Minibinder designs against an RNA 2',3'-cyclic phosphodiesterase from a Nitrospirota bacterium

Target sequence: MRVFISINLSDEVKGEISEFMNLLKSYDAPVRWVRPEGIHLTIKFLGEVERERVELIRESLSKDLTDTKPFSITLKGTGVFPDYRRPRVLWIGIEPSDNLLEVYNKTEDSLSNIGFKKETRPFRPHITIGRVKGQYGLDPVLREIRGHKSEEFGKIDVSGIHIMESLLRPEGAVYRSVYDLNFREGGSDG

Starting binder: EIKLTPEQIEIVEGLTFEEFKALLKAWFKANGEDPDTVDDDTANAYMHLYDDPDMLAFIAAEAAQ

Modelled complex:
């Protein structure tokens, strides 16, 4: 099964993202827009994972993130991958957060200890909103993306991480939560 | 509108990251785009959160050879 570790977005935050995406969709550009269920903050892609290993992932993350407390992060800015000459991925950025970086590092270390390859590239948290299908007619969308590079799109209250399954269907990808790992406030509630 | 077959889904879901990235570069080249624009961030976004049946059908066909 295809597995990734993510942070949930609230319906309010998804609403803010959807408003921006509706503006971008109005230009009728050659972009495949991410569906609401495909809007995530991904911590780590694990790729193809045997079902027997998913419980080991849950156990390892639960142990290593047991002392993590809830925190907030800010959706801020926009960008593209790889660059604006030939953009392929359109995204909303995350303002730097020491707490998010700590969750990322603990996740990487925890899963490395049970045999998953550790990421060596810098952590670049983002929310993918669209994929470019062609270059003709793209300029109005790119202008909006550039124009919002300092825009604040709202806050995410990070109260846990989720072990997600990605399922490829004839019409596209579908996502399911396999396990939810909740952070505890002050060590009293989860 | 293109829909993936069960066989195409199985092929794509069986690809490693490096295999998928290489086939994504082939897709870009086949569409007259520069394959060197496929960095790891781009390939990750396409592999895990991407739902374009046209691209995935191409990748499945190339992987089956």
């Amino acid at each position: 099964m295809r597995v990734f570790i993510s942070i949930n977005l609230s319906d309010e935050v998804k609403g803010e993202i959807s408003e921006f995406m509706n503006l971008l969709k109005s230009y009728d550009a050659p972009v495949r827009w991410v569906r609401p269920e495909g809007i995530h903050l991904t911590i780590k892609f694990l790729g193809e994972v045997e079902r027997e290993r998913v419980e080991l992932i849950r156990e390892s993350l639960s142990k290593d993130l047991t002392d993590t407390k809830p925190f907030s992060i800010t959706l801020k800015g926009t960008g593209v991958f790889p660059d604006y000459r030939r953009p392929r991925v359109l995204w909303i950025g995350i303002e730097p957060s020491d707490n998010l970086l700590e969750v990322y590092n603990k996740t990487e270390d925890s899963l490395s200890n049970i045999g998953f390859k550790k990421e060596t590239r810098p952590f670049r948290p983002h929310i993918t909103i669209g994929r470019v299908k062609g270059q003709y007619g793209l300029d109005p969308v790119l202008r909006e993306i550039r124009g919002h590079k300092s825009e604040e799109f709202g806050k995410i209250d990070v109260s846990g991480i989720h072990i997600m399954e990605s399922l490829l269907r004839p019409e596209g990808a579908v996502y399911r939560s396999v396990y939810d790992l909740n952070f505890r406030e002050g060590g009293s509630d989860g | 509108e293109i829909k993936l077959t069960p066989e195409q889904i199985e092929i794509v879901e069986g690809l490693t990251f490096e295999e998928f990235k290489a086939l994504l570069k082939a897709w870009f080249k086949a569409n007259g785009e520069d394959p060197d624009t496929v960095d790891d961030d781009t390939a990750n976004a396409y592999m895990h959160l991407y739902d374009d049946p046209d691209m995935l059908a191409f990748i499945a066909a190339e992987a089956a050879q």

All structures and outcomes here were computed predictions, and no affinity was measured.

1. Binder Leu49, a loop residue resting on target Tyr175, was mutated to His. Predicted binding held steady versus the incumbent, the best design so far, which remained the starting binder. His49 lay against target Val34, Gly38, Thr128 and Arg131 instead, apparently an even trade.

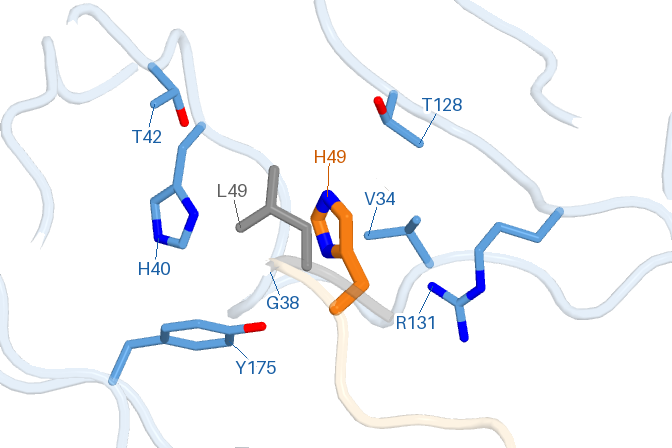
Leu49 to His (old side chain gray, new orange), with target residues including Thr128, Arg131 and Tyr175 in blue. Only one of the repeated predictions is pictured each time, with dashes for its possible hydrogen bonds; the text counts only contacts that most of the models share.

2. Binder Tyr50, in the same loop and without lasting target contacts, became Gly. With Gly50 in place, the target was predicted to be engaged worse than by the incumbent. No reliable pose emerged. Glycine may have made the loop too flexible.

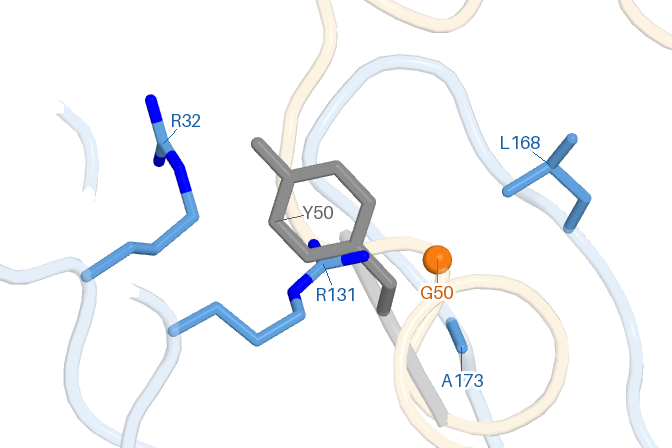
Tyr50 to Gly, with target Arg32, Arg131, Leu168 and Ala173.

3. Binder Tyr46 in helix 3 was changed to Asp. It had packed against target Arg88, Val89 and Arg131 and hydrogen-bonded to the Arg88 backbone. On this prediction, the mutation made binding no different, and the incumbent stayed. Asp46 formed a salt bridge with target Arg131, perhaps offsetting the lost packing.

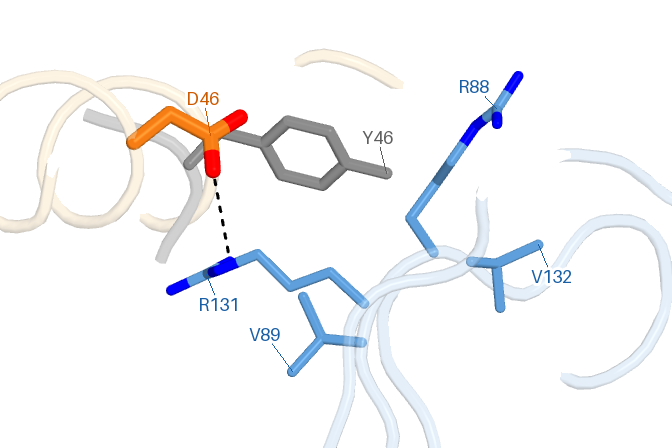
Tyr46 to Asp, with target Arg88, Val89 and Arg131.

4. Binder Leu56 in helix 4, which leaned on target Leu168, became Arg. Computed affinity decreased relative to the incumbent. The binder could not be placed with confidence, possibly because a long, charged side chain suited this hydrophobic contact poorly.

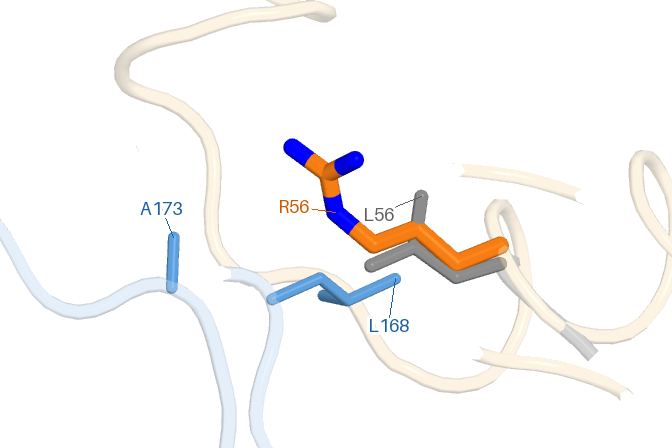
Leu56 to Arg, with target Leu168 and Ala173.

5. Two mutations were made in binder helix 3, Asn44 to Tyr and Ala45 to Asp. Asn44 had grazed target Phe45 and Arg121, while Ala45 sat against target Val89. For this variant, predicted binding improved, and it became the incumbent. Tyr44 packed against both residues that Asn had only brushed. Asp45 kept the Val89 contact, hydrogen-bonded to target Thr128 and paired with target Arg131 through a salt bridge and a backbone hydrogen bond. Either the larger aromatic surface or the complementary charge could have helped, as neither was tried alone.

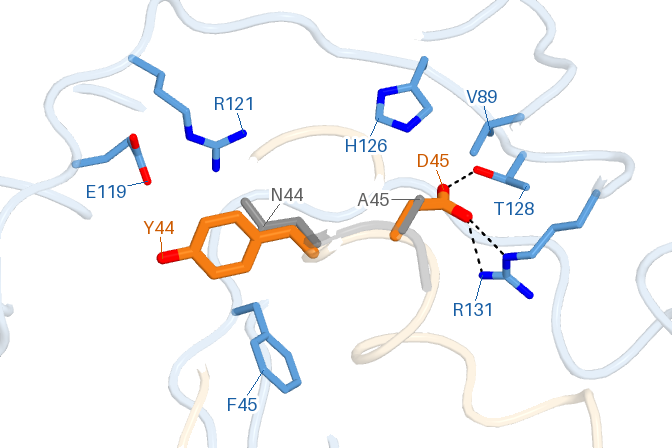
Asn44 to Tyr and Ala45 to Asp, with target Phe45, Val89, Arg121, Thr128 and Arg131.

6. Binder Thr37 became Gln, and binder Thr42 became Phe. From its loop, Thr37 had touched target Pro82 and Arg86 and hydrogen-bonded to target Arg88, which Thr42 in helix 3 also touched. Predicted binding deteriorated versus the incumbent. No dependable pose was found. One or both larger side chains may have crowded Arg88.

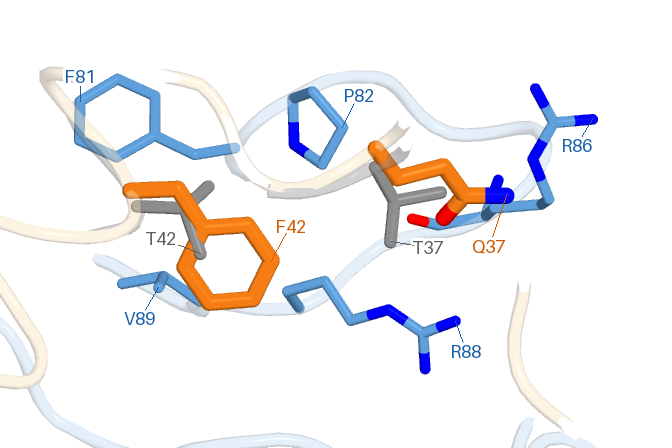
Thr37 to Gln and Thr42 to Phe, laid onto the earlier pose, with target Pro82, Arg86 and Arg88.

7. Binder Lys3 and Asp41 were both mutated to Gly. Lys3, near the N-terminus, had rested on target Pro170. Asp41 in helix 3 had touched target Phe81 and formed salt bridges with target Arg121 and Arg124. With both glycines in place, the target was predicted to be engaged about as well as by the incumbent, which was retained. The glycines made little contact, but the pose shifted and binder Asp39 paired with Arg121, which may have compensated.

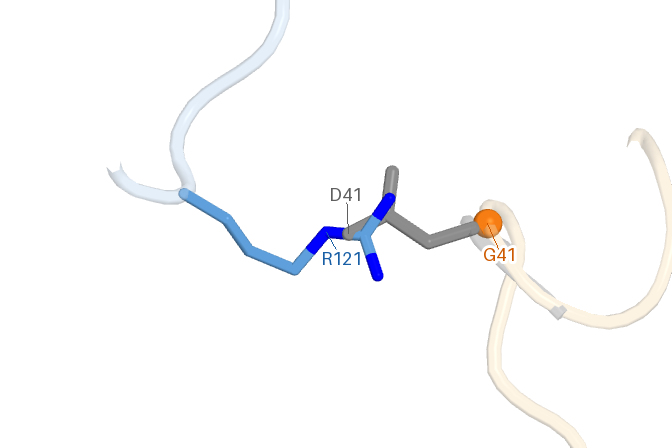
Asp41 to Gly, with the old binder laid onto the new pose, beside target Arg121.

8. Binder Thr37, still against target Pro82, Arg86 and Arg88, was changed to Ser. On this prediction, the mutation made binding stronger, and the design became the incumbent. Ser37 gave up Pro82 but kept both arginine contacts and the hydrogen bond to Arg88, while binder Glu33 gained a hydrogen bond to target Gln135. Dropping a methyl group while keeping the hydroxyl may have let the loop settle better.

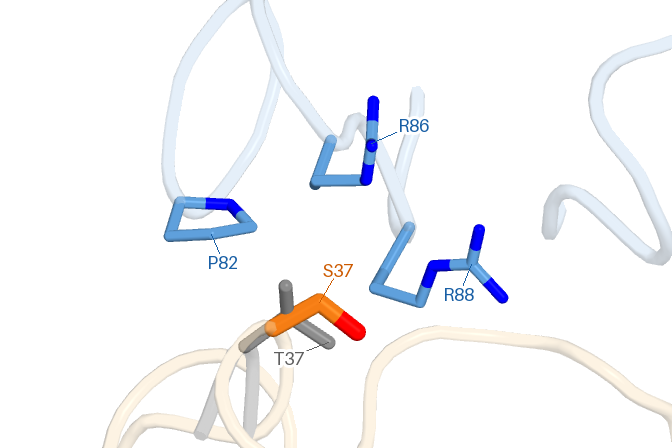
Thr37 to Ser, with target Pro82, Arg86 and Arg88.

9. Binder Ile9 became Val, and binder Glu33 became Tyr. Ile9 in helix 1 had covered target Leu168, Arg169 and Pro170. The loop residue Glu33 had touched target Gly134, with a salt bridge to target Arg88 and a hydrogen bond to Gln135. Computed affinity fell far below the incumbent's. No trustworthy pose remained. Reduced hydrophobic packing, the lost charge or both could have been responsible.

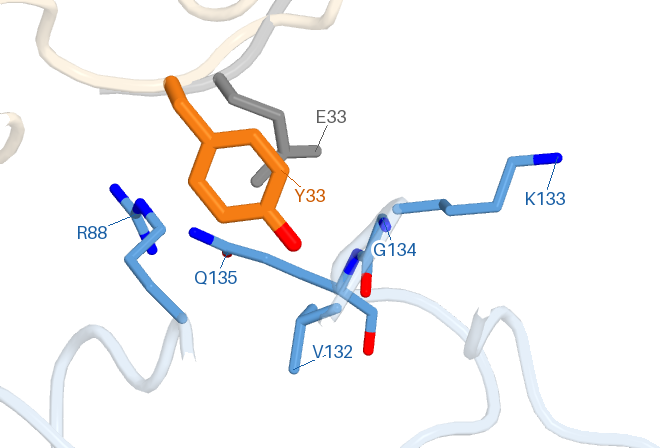
Glu33 to Tyr, with target Arg88, Gly134 and Gln135.

10. Binder Leu56, packed against target Leu168, was mutated to Glu. For this variant, predicted binding deteriorated compared with the incumbent. Glu56 only skimmed Leu168. With both charges now disfavored, the position seemed to need nonpolar packing.

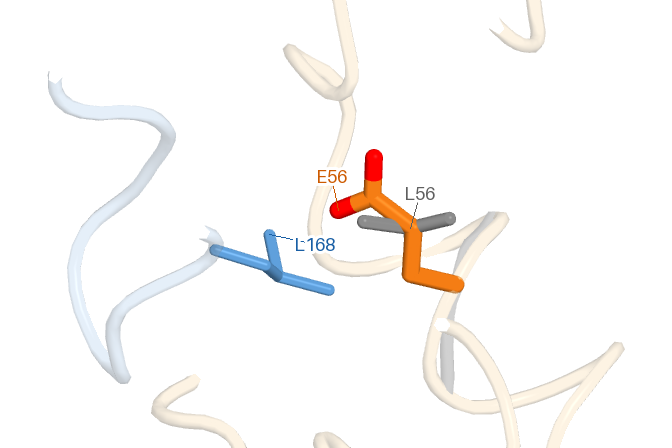
Leu56 to Glu, with target Leu168.

11. Binder Glu33 was changed to Asp, and binder Leu56 to Met. Glu33 had reached target Arg88, Gly134 and Gln135, and Leu56 had touched target Leu168. Modelled binding weakened versus the incumbent. The shorter Asp33 formed salt bridges with target Arg86 and Arg88 but lost Gly134 and Gln135, while Met56 made no stable contact. Either loss might have explained the decline.

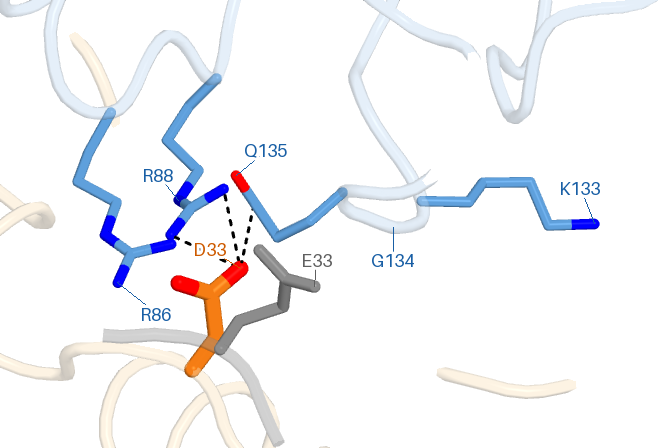
Glu33 to Asp, with target Arg86, Arg88, Gly134 and Gln135.

12. Binder His48 in helix 3 became Glu. It had packed against target Phe4, Thr42 and Phe45 and hydrogen-bonded to that threonine. With Glu48 in place, the target was predicted to be engaged far better, and this design became the incumbent. Glu48 kept the hydrogen bond and the packing on target Thr42 and Phe45. Binder Asp45 gained a hydrogen bond to target His126, and binder Asp51 a salt bridge with target Arg32. Enzymes of this kind bind phosphate, so another carboxylate plausibly suited this basic surface, although Glu48's own contacts did not explain so large a gain.

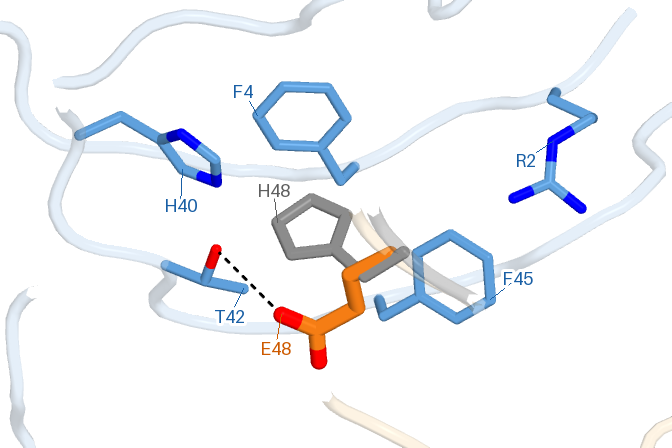
His48 to Glu, with target Phe4, His40, Thr42 and Phe45.

13. Binder Lys3, which now lay along target Pro170 and Glu171 and formed a salt bridge with the latter, was mutated to Tyr. On this prediction, binding became weaker than the incumbent's. Tyr3 touched both residues but could not pair with the charge, and binder Asp51 lost its bridge to target Arg32. The Glu171 bridge may have mattered here; Lys3 had not been making it when Gly was tolerated in design 7.

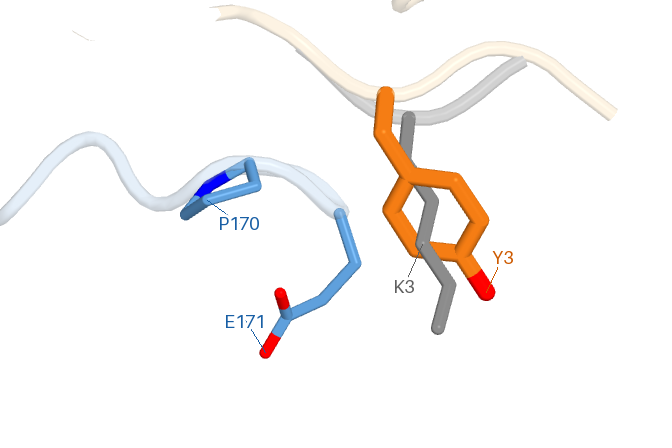
Lys3 to Tyr, with target Pro170 and Glu171.

14. Binder Phe28 in helix 2, which packed against target Arg88, became Glu. Computed affinity decreased sharply from the incumbent's. Glu28 did form a salt bridge with Arg88, but this was apparently a poor substitute for an aromatic ring, which can lie against arginine and may also have supported the binder's core.

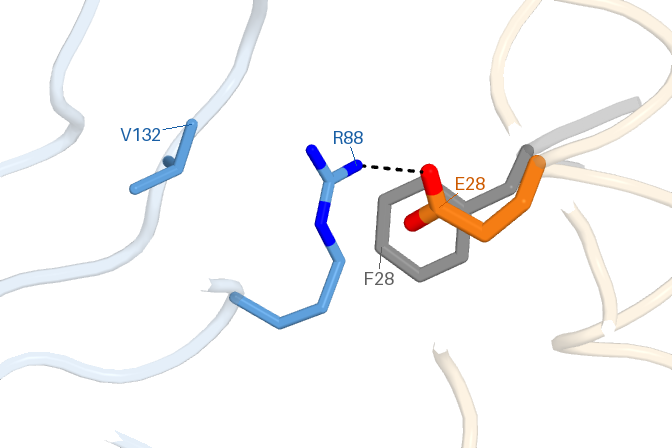
Phe28 to Glu, with target Arg88 and Val132.

15. Binder Asp36, a loop residue in glancing contact with target Arg86, was changed to Met. For this variant, predicted binding persisted essentially unchanged, and the incumbent stayed. Met36 had no consistent partner on the target, suggesting that the position contributed little.

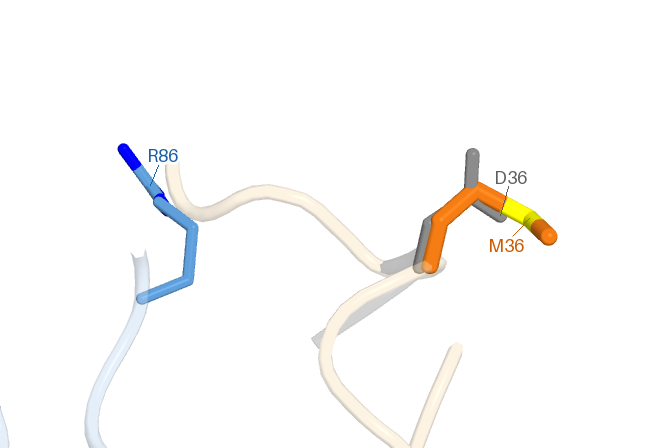
Asp36 to Met, with target Arg86.

16. Binder Leu56, the neighbor of target Leu168, was mutated to Met, this time alone. Predicted binding deteriorated greatly versus the incumbent. Met56 again held no steady contact, and binder Leu4 lost its packing on target Pro170. Hydrophobicity alone seemed insufficient, so leucine's branched shape probably mattered too.

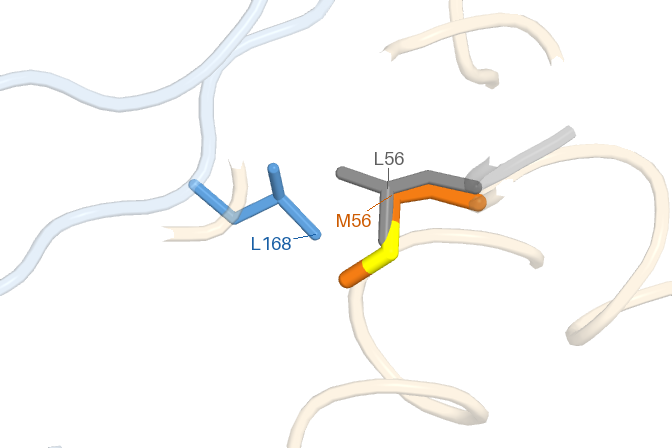
Leu56 to Met, with target Leu168.

17. Binder Phe28, against target Arg88, became Arg. With Arg28 in place, the target was predicted to be engaged far worse than by the incumbent. Arg28 still touched Arg88 but brought like charges together, and binder Glu33 lost its hold on target Gln135. Since Glu had also fared badly, losing the ring was the likelier shared cause.

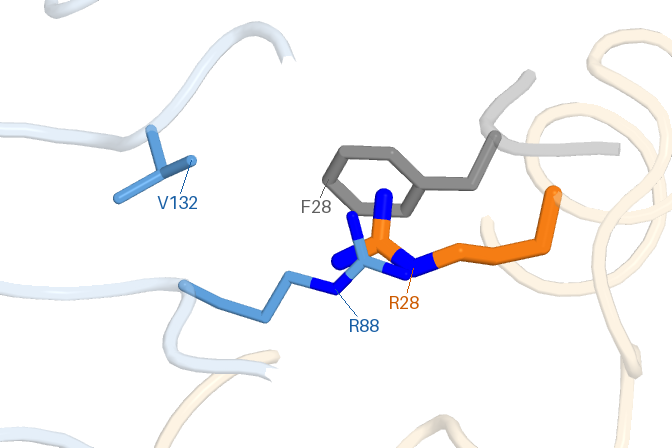
Phe28 to Arg, with target Arg88 and Val132.

18. Binder Tyr46, now packed against target Val89 and Arg131, was changed to Phe. On this prediction, the mutation made binding weaker than the incumbent's. Phe46 kept both contacts, though binder Glu33 lost its hydrogen bond to target Gln135. The contacts did not clearly explain the decline. As Asp had been tolerated in an earlier background, a polar group may have been useful here.

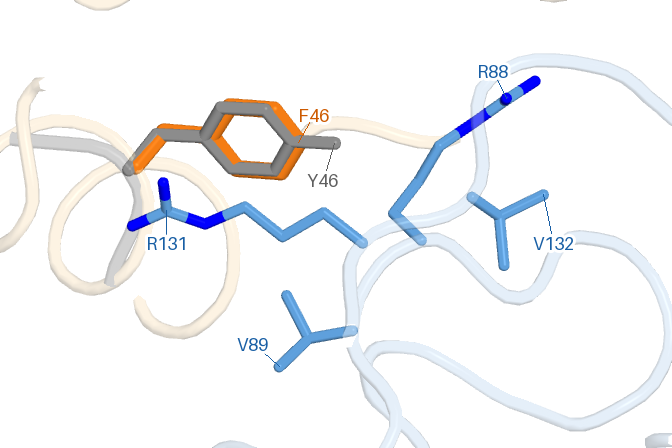
Tyr46 to Phe, with target Arg88, Val89 and Arg131.

Design 12 was the best overall, carrying Thr37 to Ser, Asn44 to Tyr, Ala45 to Asp and His48 to Glu. Its interface was modelled with confidence, and its predicted binding was far better than the starting binder's.

Final binder: EIKLTPEQIEIVEGLTFEEFKALLKAWFKANGEDPDSVDDDTAYDYMELYDDPDMLAFIAAEAAQ

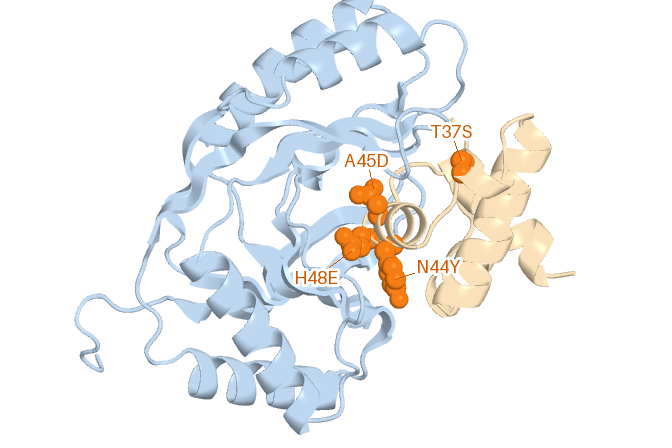
The final complex, with the target pale blue, the binder pale orange and the mutated side chains as orange spheres.

The predictions favored acidic and polar groups on and around binder helix 3, facing the target's basic surface. Glu48 at target Thr42 gave the largest gain. Asp45 at target His126, Thr128 and Arg131 helped as a pair with Tyr44 at target Arg121, and binder Asp51 bridged target Arg32 and Arg131. Around target Arg88, the preferred binder residues were an aromatic Phe28 and a small, hydroxyl-bearing Ser37, with Glu33 supplying a salt bridge. Target Leu168 to Pro170 was covered by the binder's branched hydrophobic Leu4, Ile9, Val12 and Leu56, with Lys3 reaching target Glu171 alongside.

The predictions argued against either charge at binder position 28, Arg, Glu or Met at 56, Gly at 50, Phe at 46 and Tyr at 3. Enlarging 37 and 42 together was also disfavored, as was combining Val9 with Tyr33. Binder positions 36 and 49 each tolerated the one mutation tried.